Student: The target is a DUF3368 domain-containing protein from Pseudomonadota, possibly a single domain of it: MPNTLLISDANILIDMNVAGLLEATFTLEFDFAVPDVLFEEELHDQHPDLPGLGLKILELTATTIEQS

The starting minibinder is: SSKREKKQKKQLKKVVKKAKKLLKKAFDLIDKDGDPDNDDLKDRIKRSLDELDEILKVIEEESPQEIAIDVINALAKVARLIILVRKKLKKNN

Here is the predicted structure of the unmutated complex.
Amino acid sequence: MPNTLLISDANILIDMNVAGLLEATFTLEFDFAVPDVLFEEELHDQHPDLPGLGLKILELTATTIEQS
Amino acid sequence: SSKREKKQKKQLKKVVKKAKKLLKKAFDLIDKDGDPDNDDLKDRIKRSLDELDEILKVIEEESPQEIAIDVINALAKVARLIILVRKKLKKNN
Repeated sequence: MPNTLLISDANILIDMNVAGLLEATFTLEFDFAVPDVLFEEELHDQHPDLPGLGLKILELTATTIEQS
Repeated sequence: SSKREKKQKKQLKKVVKKAKKLLKKAFDLIDKDGDPDNDDLKDRIKRSLDELDEILKVIEEESPQEIAIDVINALAKVARLIILVRKKLKKNN
């Protein structure tokens, strides 16, 4: 089901937020999501409001752990 | 359904038009001084505005699910350009 858009580059969200486009982007009827590690490492400190605006945080799965 | 897709298309067009409006405003601000150091940035903005116009046409023809990622990538480019304009204006302030 392609209503989920997984964003793997935090700069997309950061740039949109700084430029004033992010809130409008989140009015779209799509689920915008990032991996939880990306949110914690790159977004949480400077952009803690993103989940409240609609950003979904996806927990990394055992697949990532199994690679090591 | 087609009704949900029409709503999604309308929302996509609205966001693209908002981005276009912001980018045009940024262009006007950086164009005001006539500084030739800004010619490359102004050219990038013009190309992005043309890309947004093309996206507006494609939104009419394609499903919103198929074009959504292209819209987001275009908005990210617009956001970067707006940030660059702001840096130029701050430097000239």

Tutor: All the structures and binding changes here are computed, and none is confirmed by measurement.

Student: The first step makes two replacements in the binder, L22K and D70S. L22, in helix 1, rests against the target's L21, while D70, in helix 3, has no lasting contact. What happens?

Tutor: The pair brings a predicted gain and becomes the parent, the design that further replacements build on. K22 still lies against target L21, as lysine's long hydrocarbon stem allows, and S70 stays clear of the target. The contacts don't explain the gain, and neither replacement can be credited separately.

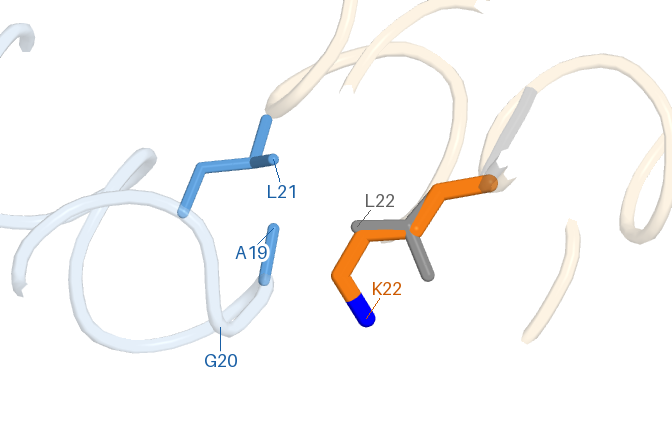
L22K near target A19, G20 and L21, with the old side chain in gray, the new one in orange and the target's residues in blue. Only one of the repeated predictions is pictured each time, with dashes for its possible hydrogen bonds; the text follows the consensus of the predictions, so the two can differ.

Student: What about A68G? This helix 3 alanine sits against the target's L5 and F30.

Tutor: It scores about level with the parent, which stays. Glycine only grazes those residues. The binder's Q11 gains a hydrogen bond to target T27, while its K7 stops leaning on target E29 and its Q8 loses hydrogen bonds to target N3 and the E29 backbone. The alanine's methyl group apparently contributes little.

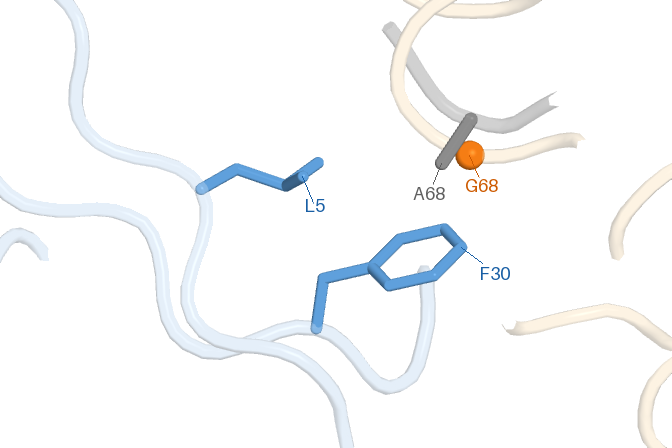
A68G beside target L5 and F30.

Student: Next come Q11F, V15S, N73S and L75V. In helix 1, Q11 touches target L28 and E29 and hydrogen-bonds to the E29 backbone, and V15 meets target A24 and L28. In helix 3, N73 brushes target I12, and L75 brushes M16, L21 and T25.

Tutor: Predicted binding is far weaker, so the parent stands. The binder sits differently: F11 lies against target L21, A24, L28 and F30, S15 against L21, and V75 against A19 and L21, with S73 grazing D15. Phenylalanine cannot make glutamine's side-chain hydrogen bonds, and serine suits a nonpolar patch poorly. Either might upset the original fit, but the four effects can't be separated.

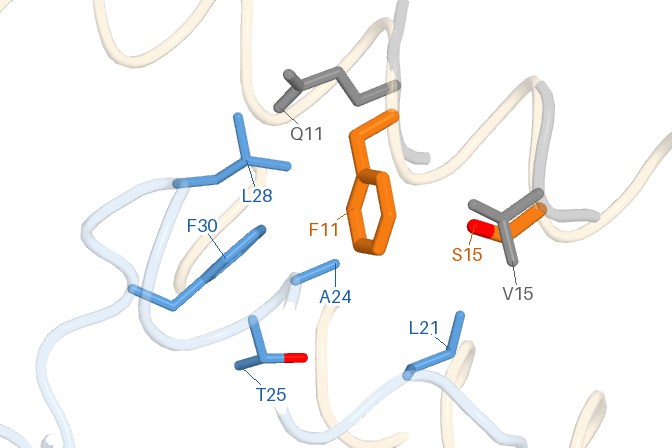
Q11F and V15S, with the old binder laid onto the new pose, near target L21, A24, T25, L28 and F30.

Student: And I82L with I83L? Both are in helix 3, where I82 contacts target A19, and I83 contacts D15 and V18.

Tutor: That version scores below the parent and is dropped. L82 keeps target A19, L83 trades D15 for A19 while keeping V18, and the binder's L12 picks up target F30. Leucine is the same size as isoleucine but branches farther from the backbone, so shape may matter at one or both positions.

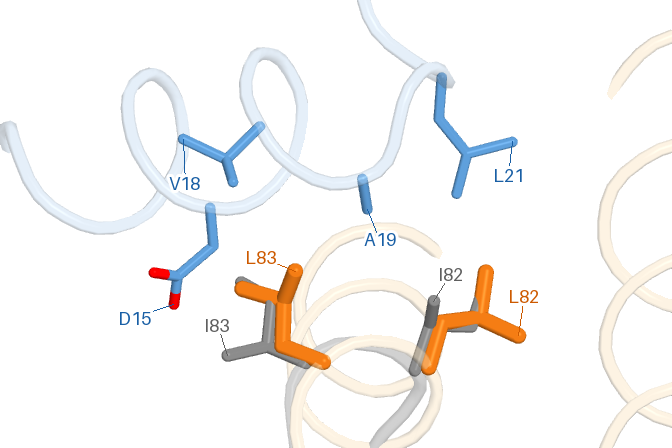
I83L and I82L beside target D15, V18, A19 and L21.

Student: How do K25E in helix 1 and K57I in helix 2 fare? Neither lysine has a steady contact with the target.

Tutor: Predicted binding is essentially unchanged, and the parent is kept. The new residues also stay off the target. The binder's Q8 and Q65 lose hydrogen bonds to target N3, and its Q11 loses one to the E29 backbone, which suggests those bonds matter little.

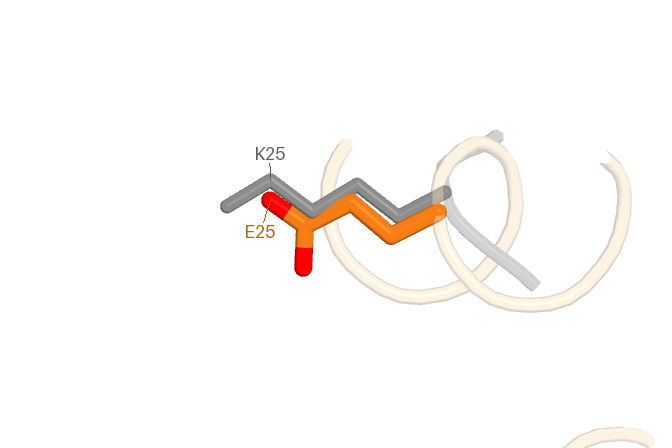
K25E, with no target residue close enough to be drawn.

Student: What does A68L do to the spot where alanine meets target L5 and F30?

Tutor: It is predicted to bind better, and this becomes the parent. L68 keeps both neighbors and reaches target F32, while the binder's I72 now touches target L5 too. Since this is a lone replacement, the credit is clear. Leucine probably fills space in this hydrophobic patch that alanine and glycine both leave open.

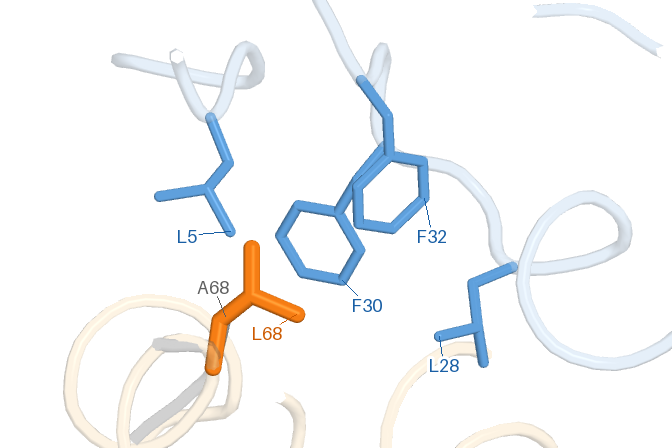
A68L among target L5, L28, F30 and F32.

Student: Now take V15A, L68F, L75F and I82L together. On the target, V15 contacts A24 and L28, L68 contacts L5, F30 and F32, L75 contacts M16, and I82 contacts A19.

Tutor: The predicted loss is large, and the set is discarded. The modelling finds no reliable placement for the binder, so there are no new contacts to read. The phenylalanines might crowd the interface and the alanine might leave a gap, but no single replacement can be blamed.

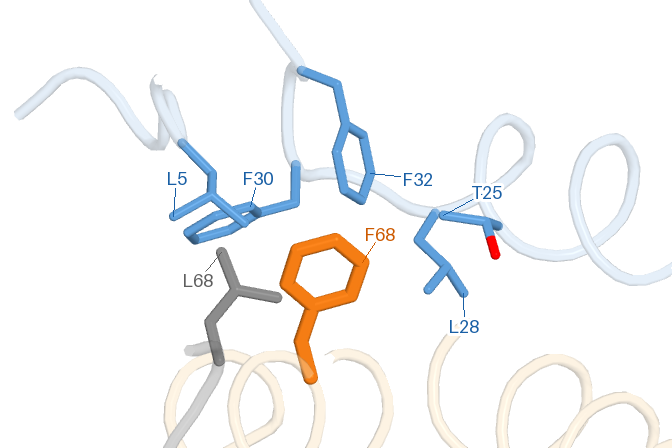
L68F with target L5, T25, L28, F30 and F32.

Student: What about Q8Y and I82A? Q8, in helix 1, touches target F30 and hydrogen-bonds to the backbone of target E29. I82 rests on target A19.

Tutor: Together they are expected to hurt badly, so the parent remains. Y8 keeps target F30 but lacks the hydrogen bond, and A82 has no steady contact. The binder's K22 gains target A19, and its K7 stops resting against E29. Alanine may be too short to cover A19, or tyrosine may be too bulky for its site.

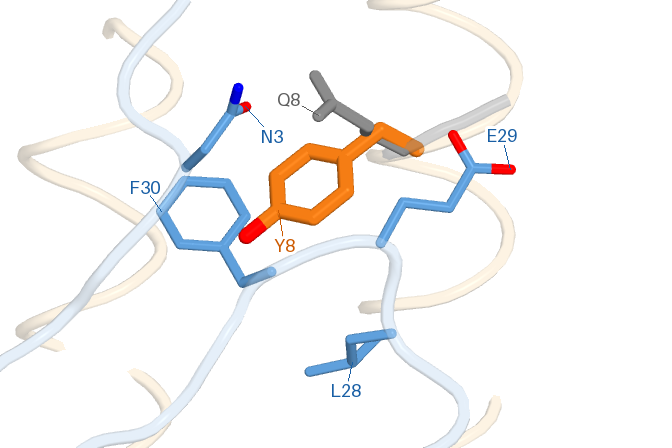
Q8Y near target N3, L28, E29 and F30.

Student: Suppose the same glutamine is replaced through Q8V, along with K90A at a helix 3 position that has no regular contact with the target?

Tutor: There is no clear predicted gain or loss, and the pair isn't adopted. V8 touches target F30 without the hydrogen bond, and A90 stays out of contact. That bond therefore looks dispensable, and its absence is unlikely to explain the previous step's loss.

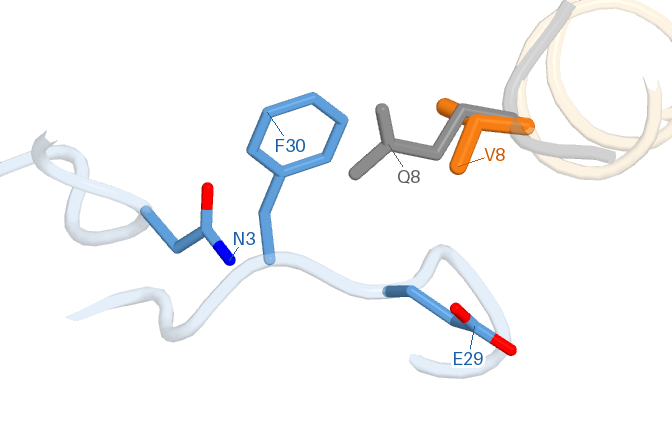
Q8V near target N3, E29 and F30.

Student: Then there are E54D and Q65A. E54, in helix 2, is off the interface, and Q65, in helix 3, lies against target M1.

Tutor: The design scores about the same as the parent, which carries on. D54 makes no steady contact, and A65 just skims target F30. The contact with the target's first residue seems to be worth little.

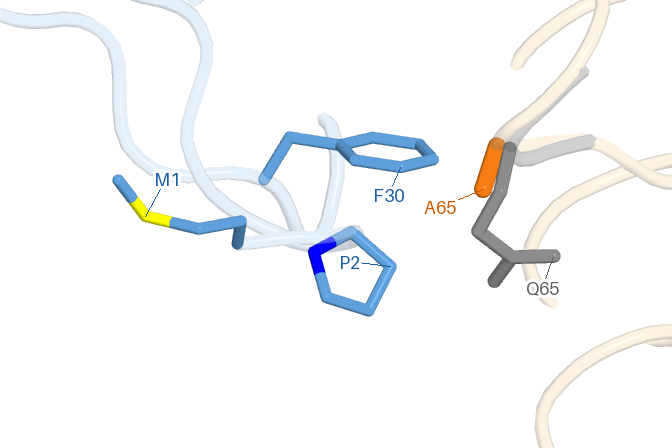
Q65A beside target M1, P2 and F30.

Student: What of K42M in helix 2 and V71L in helix 3? Neither old residue consistently touches the target.

Tutor: They are expected neither to help nor to hurt, and are left behind. M42 stays away from the target, and L71 only brushes target L28, probably too lightly to matter. The binder's Q8 loses both target F30 and its hydrogen bond to the E29 backbone, at no evident net cost.

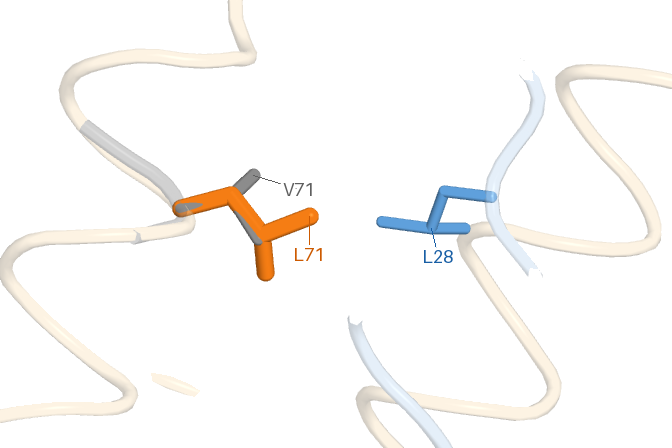
V71L near target L28.

Student: The next step puts E5R, Q8V, L12M and K18L into helix 1. E5 has no steady contact. On the target, Q8 meets F30 and hydrogen-bonds to the E29 backbone, L12 meets L28, and K18 meets A24.

Tutor: Predicted binding is stronger, and all four pass into the new parent. R5 has no steady contact, V8 touches target F30, M12 grazes L28 and F30, and L18 lies against L21. The binder's Q65 also gains target F30, while its K7 no longer leans on E29. Leucine against leucine is a plausible source of the gain, as is a more positive charge facing an acidic target. Q8V made no difference alongside K90A, but nothing here isolates the cause.

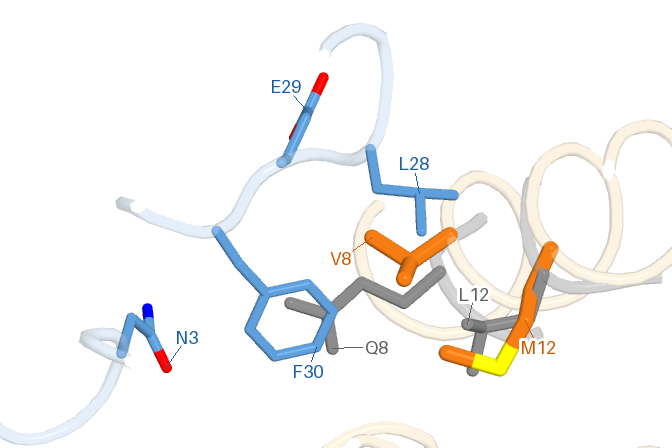
Q8V and L12M near target N3, L28, E29 and F30.

Student: How about I30L, at a helix 1 position with no lasting target contact?

Tutor: It scores on a par with the parent and isn't retained. L30 doesn't engage the target either, so this mild change of shape probably leaves the interface alone.

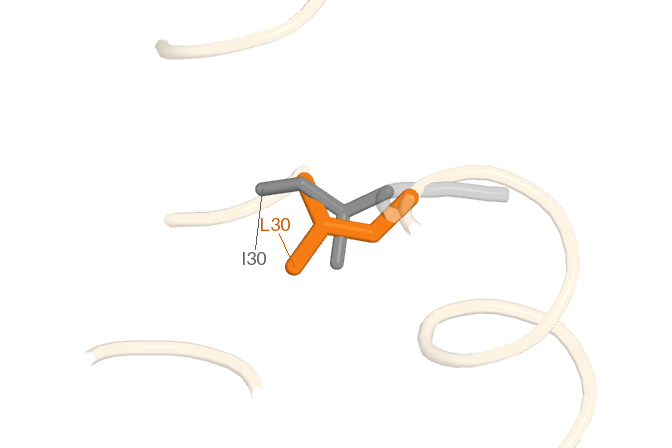
I30L, with no target residue near enough to show.

Student: And K25D, reversing the charge of a helix 1 lysine that stays clear of the target?

Tutor: Predicted binding hardly moves, so the parent keeps its lysine. D25 makes no steady contact. As with glutamate earlier, a negative charge seems tolerated this far from the target.

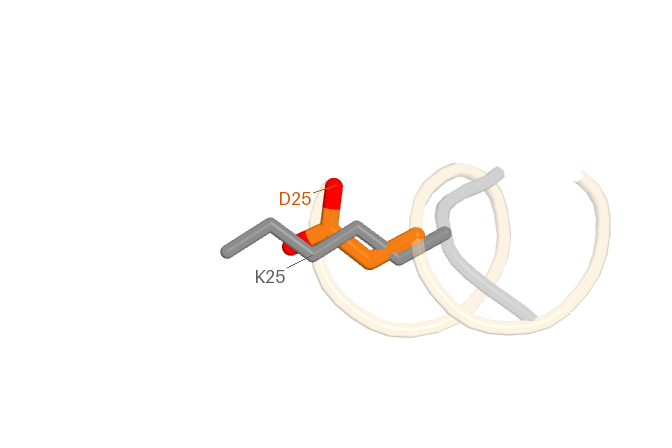
K25D, with no target residue within drawing range.

Student: What happens with R80K and I83R in helix 3? R80 forms a salt bridge with target D15, and I83 sits against D15 and V18.

Tutor: This design is predicted to bind worse and is set aside. K80 hardly reaches target D15. R83 takes over the salt bridge, but the nonpolar contact with target V18 is gone. The likely lesson is that moving the charge pair doesn't make up for the original arrangement, with arginine on the aspartate and isoleucine on the valine.

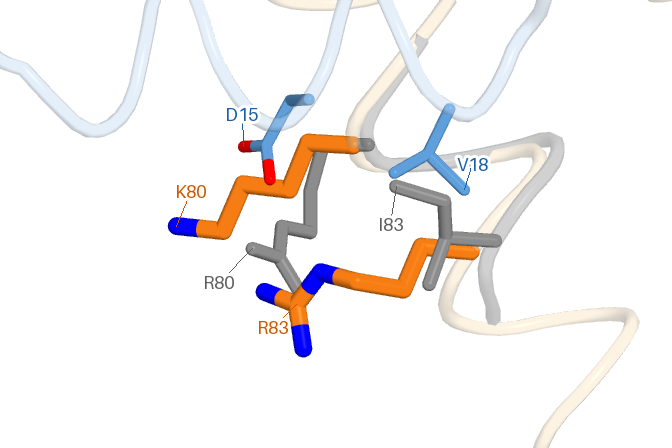
I83R and R80K beside target D15 and V18.

Student: What does E66A do? That helix 3 glutamate has no regular partner on the target.

Tutor: It makes no appreciable predicted difference, and the parent is unchanged. A66 has no partner either, so this charge appears unimportant to the interface.

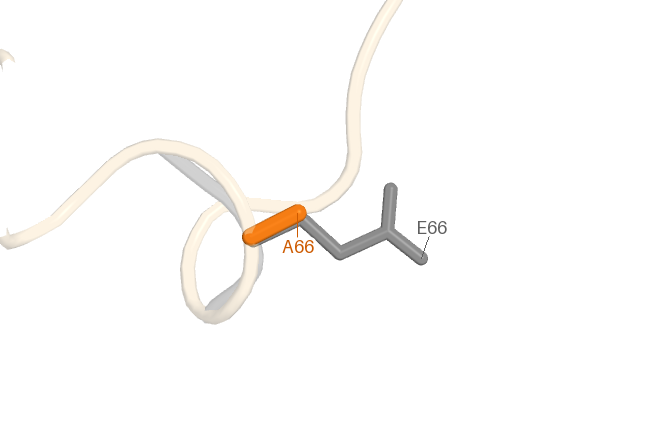
E66A, with no target residue close enough to appear.

Student: Consider R4I, I72M, A79K and R86E. R4, in helix 1, forms a salt bridge with target E29. In helix 3, I72 contacts target L5 and F32, A79 contacts D15 and M16, and R86 hydrogen-bonds to the backbone of target V18.

Tutor: The set scores far below the parent and is rejected. No dependable bound arrangement emerges, so any explanation rests on chemistry alone. Isoleucine cannot form a salt bridge, lysine may not fit where alanine sits, and glutamate cannot donate a hydrogen bond to a backbone carbonyl as arginine can. Their shares of the loss, and that of methionine, are unknown.

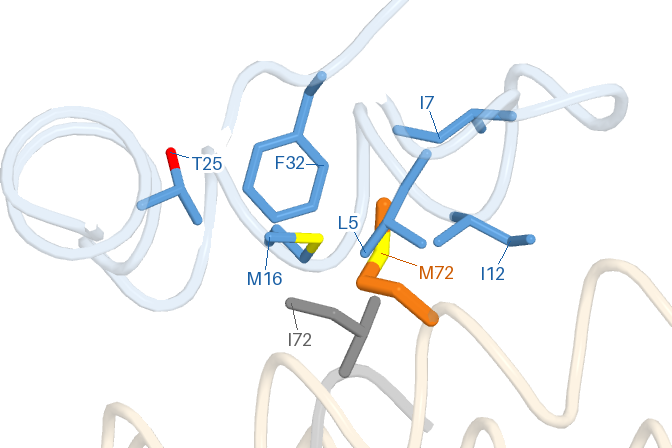
I72M among target L5, I7, I12, M16, T25 and F32.

Student: And V58T with Q65A? V58, in helix 2, is off the interface. Q65 now hydrogen-bonds to the backbone of target P2 and touches target F30.

Tutor: Predicted binding stays about the same, and the parent holds. T58 makes no steady contact, and A65 only grazes target M1, P2 and F30. Again, the glutamine seems optional.

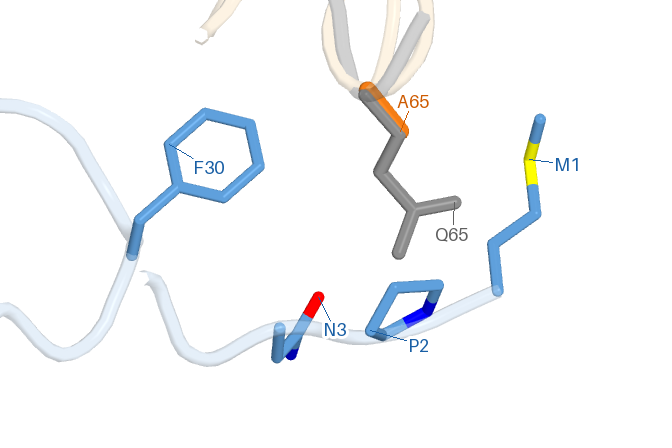
Q65A near target M1, P2, N3 and F30.

Student: Which design comes out best overall?

Tutor: The one carrying L22K, D70S, A68L, E5R, Q8V, L12M and K18L, which scores far above the start and has a confidently predicted interface: SSKRRKKVKKQMKKVVKLAKKKLKKAFDLIDKDGDPDNDDLKDRIKRSLDELDEILKVIEEESPQEILISVINALAKVARLIILVRKKLKKNN

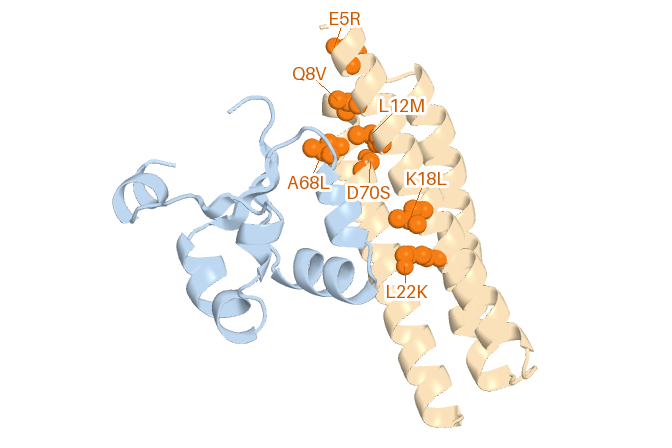
The final complex, with the target in pale blue, the binder in pale orange and the side chains that differ from the start as orange spheres.

Student: So what does this target want from a binder?

Tutor: The predictions favor a mostly nonpolar face on helices 1 and 3, with polar contacts around it. The clearest preference is leucine at binder position 68, joining I69 and I72 over the target's L5, F30 and F32 patch. Farther along helix 3, the binder's L75, A76, V78 and A79 cover target I12, D15, M16 and L21. Its I82 and I83 meet target A19 and V18, and are best left as isoleucines. On helix 1, the binder's V8, V15, L18, A19 and the stem of K22 cover target F30, L28, A24 and L21.

Among polar residues, the favored design has R80 paired with target D15, R4 and K7 paired with target E29, Q11 hydrogen-bonded to target T27, and R86 to the target's V18 backbone. None of these is tested alone. The hydrogen bonds from binder positions 8 and 65 look expendable, and positions such as 25, 30 and 66 tolerate the replacements tried.

The predictions argue against moving the salt bridge from position 80 to 83. They also disfavor combinations that put aromatics at 8, 11, 68 or 75 while shrinking V15 or I82, or that enlarge A79 while removing R4 and R86, though those warnings apply to the groups and not to any one replacement.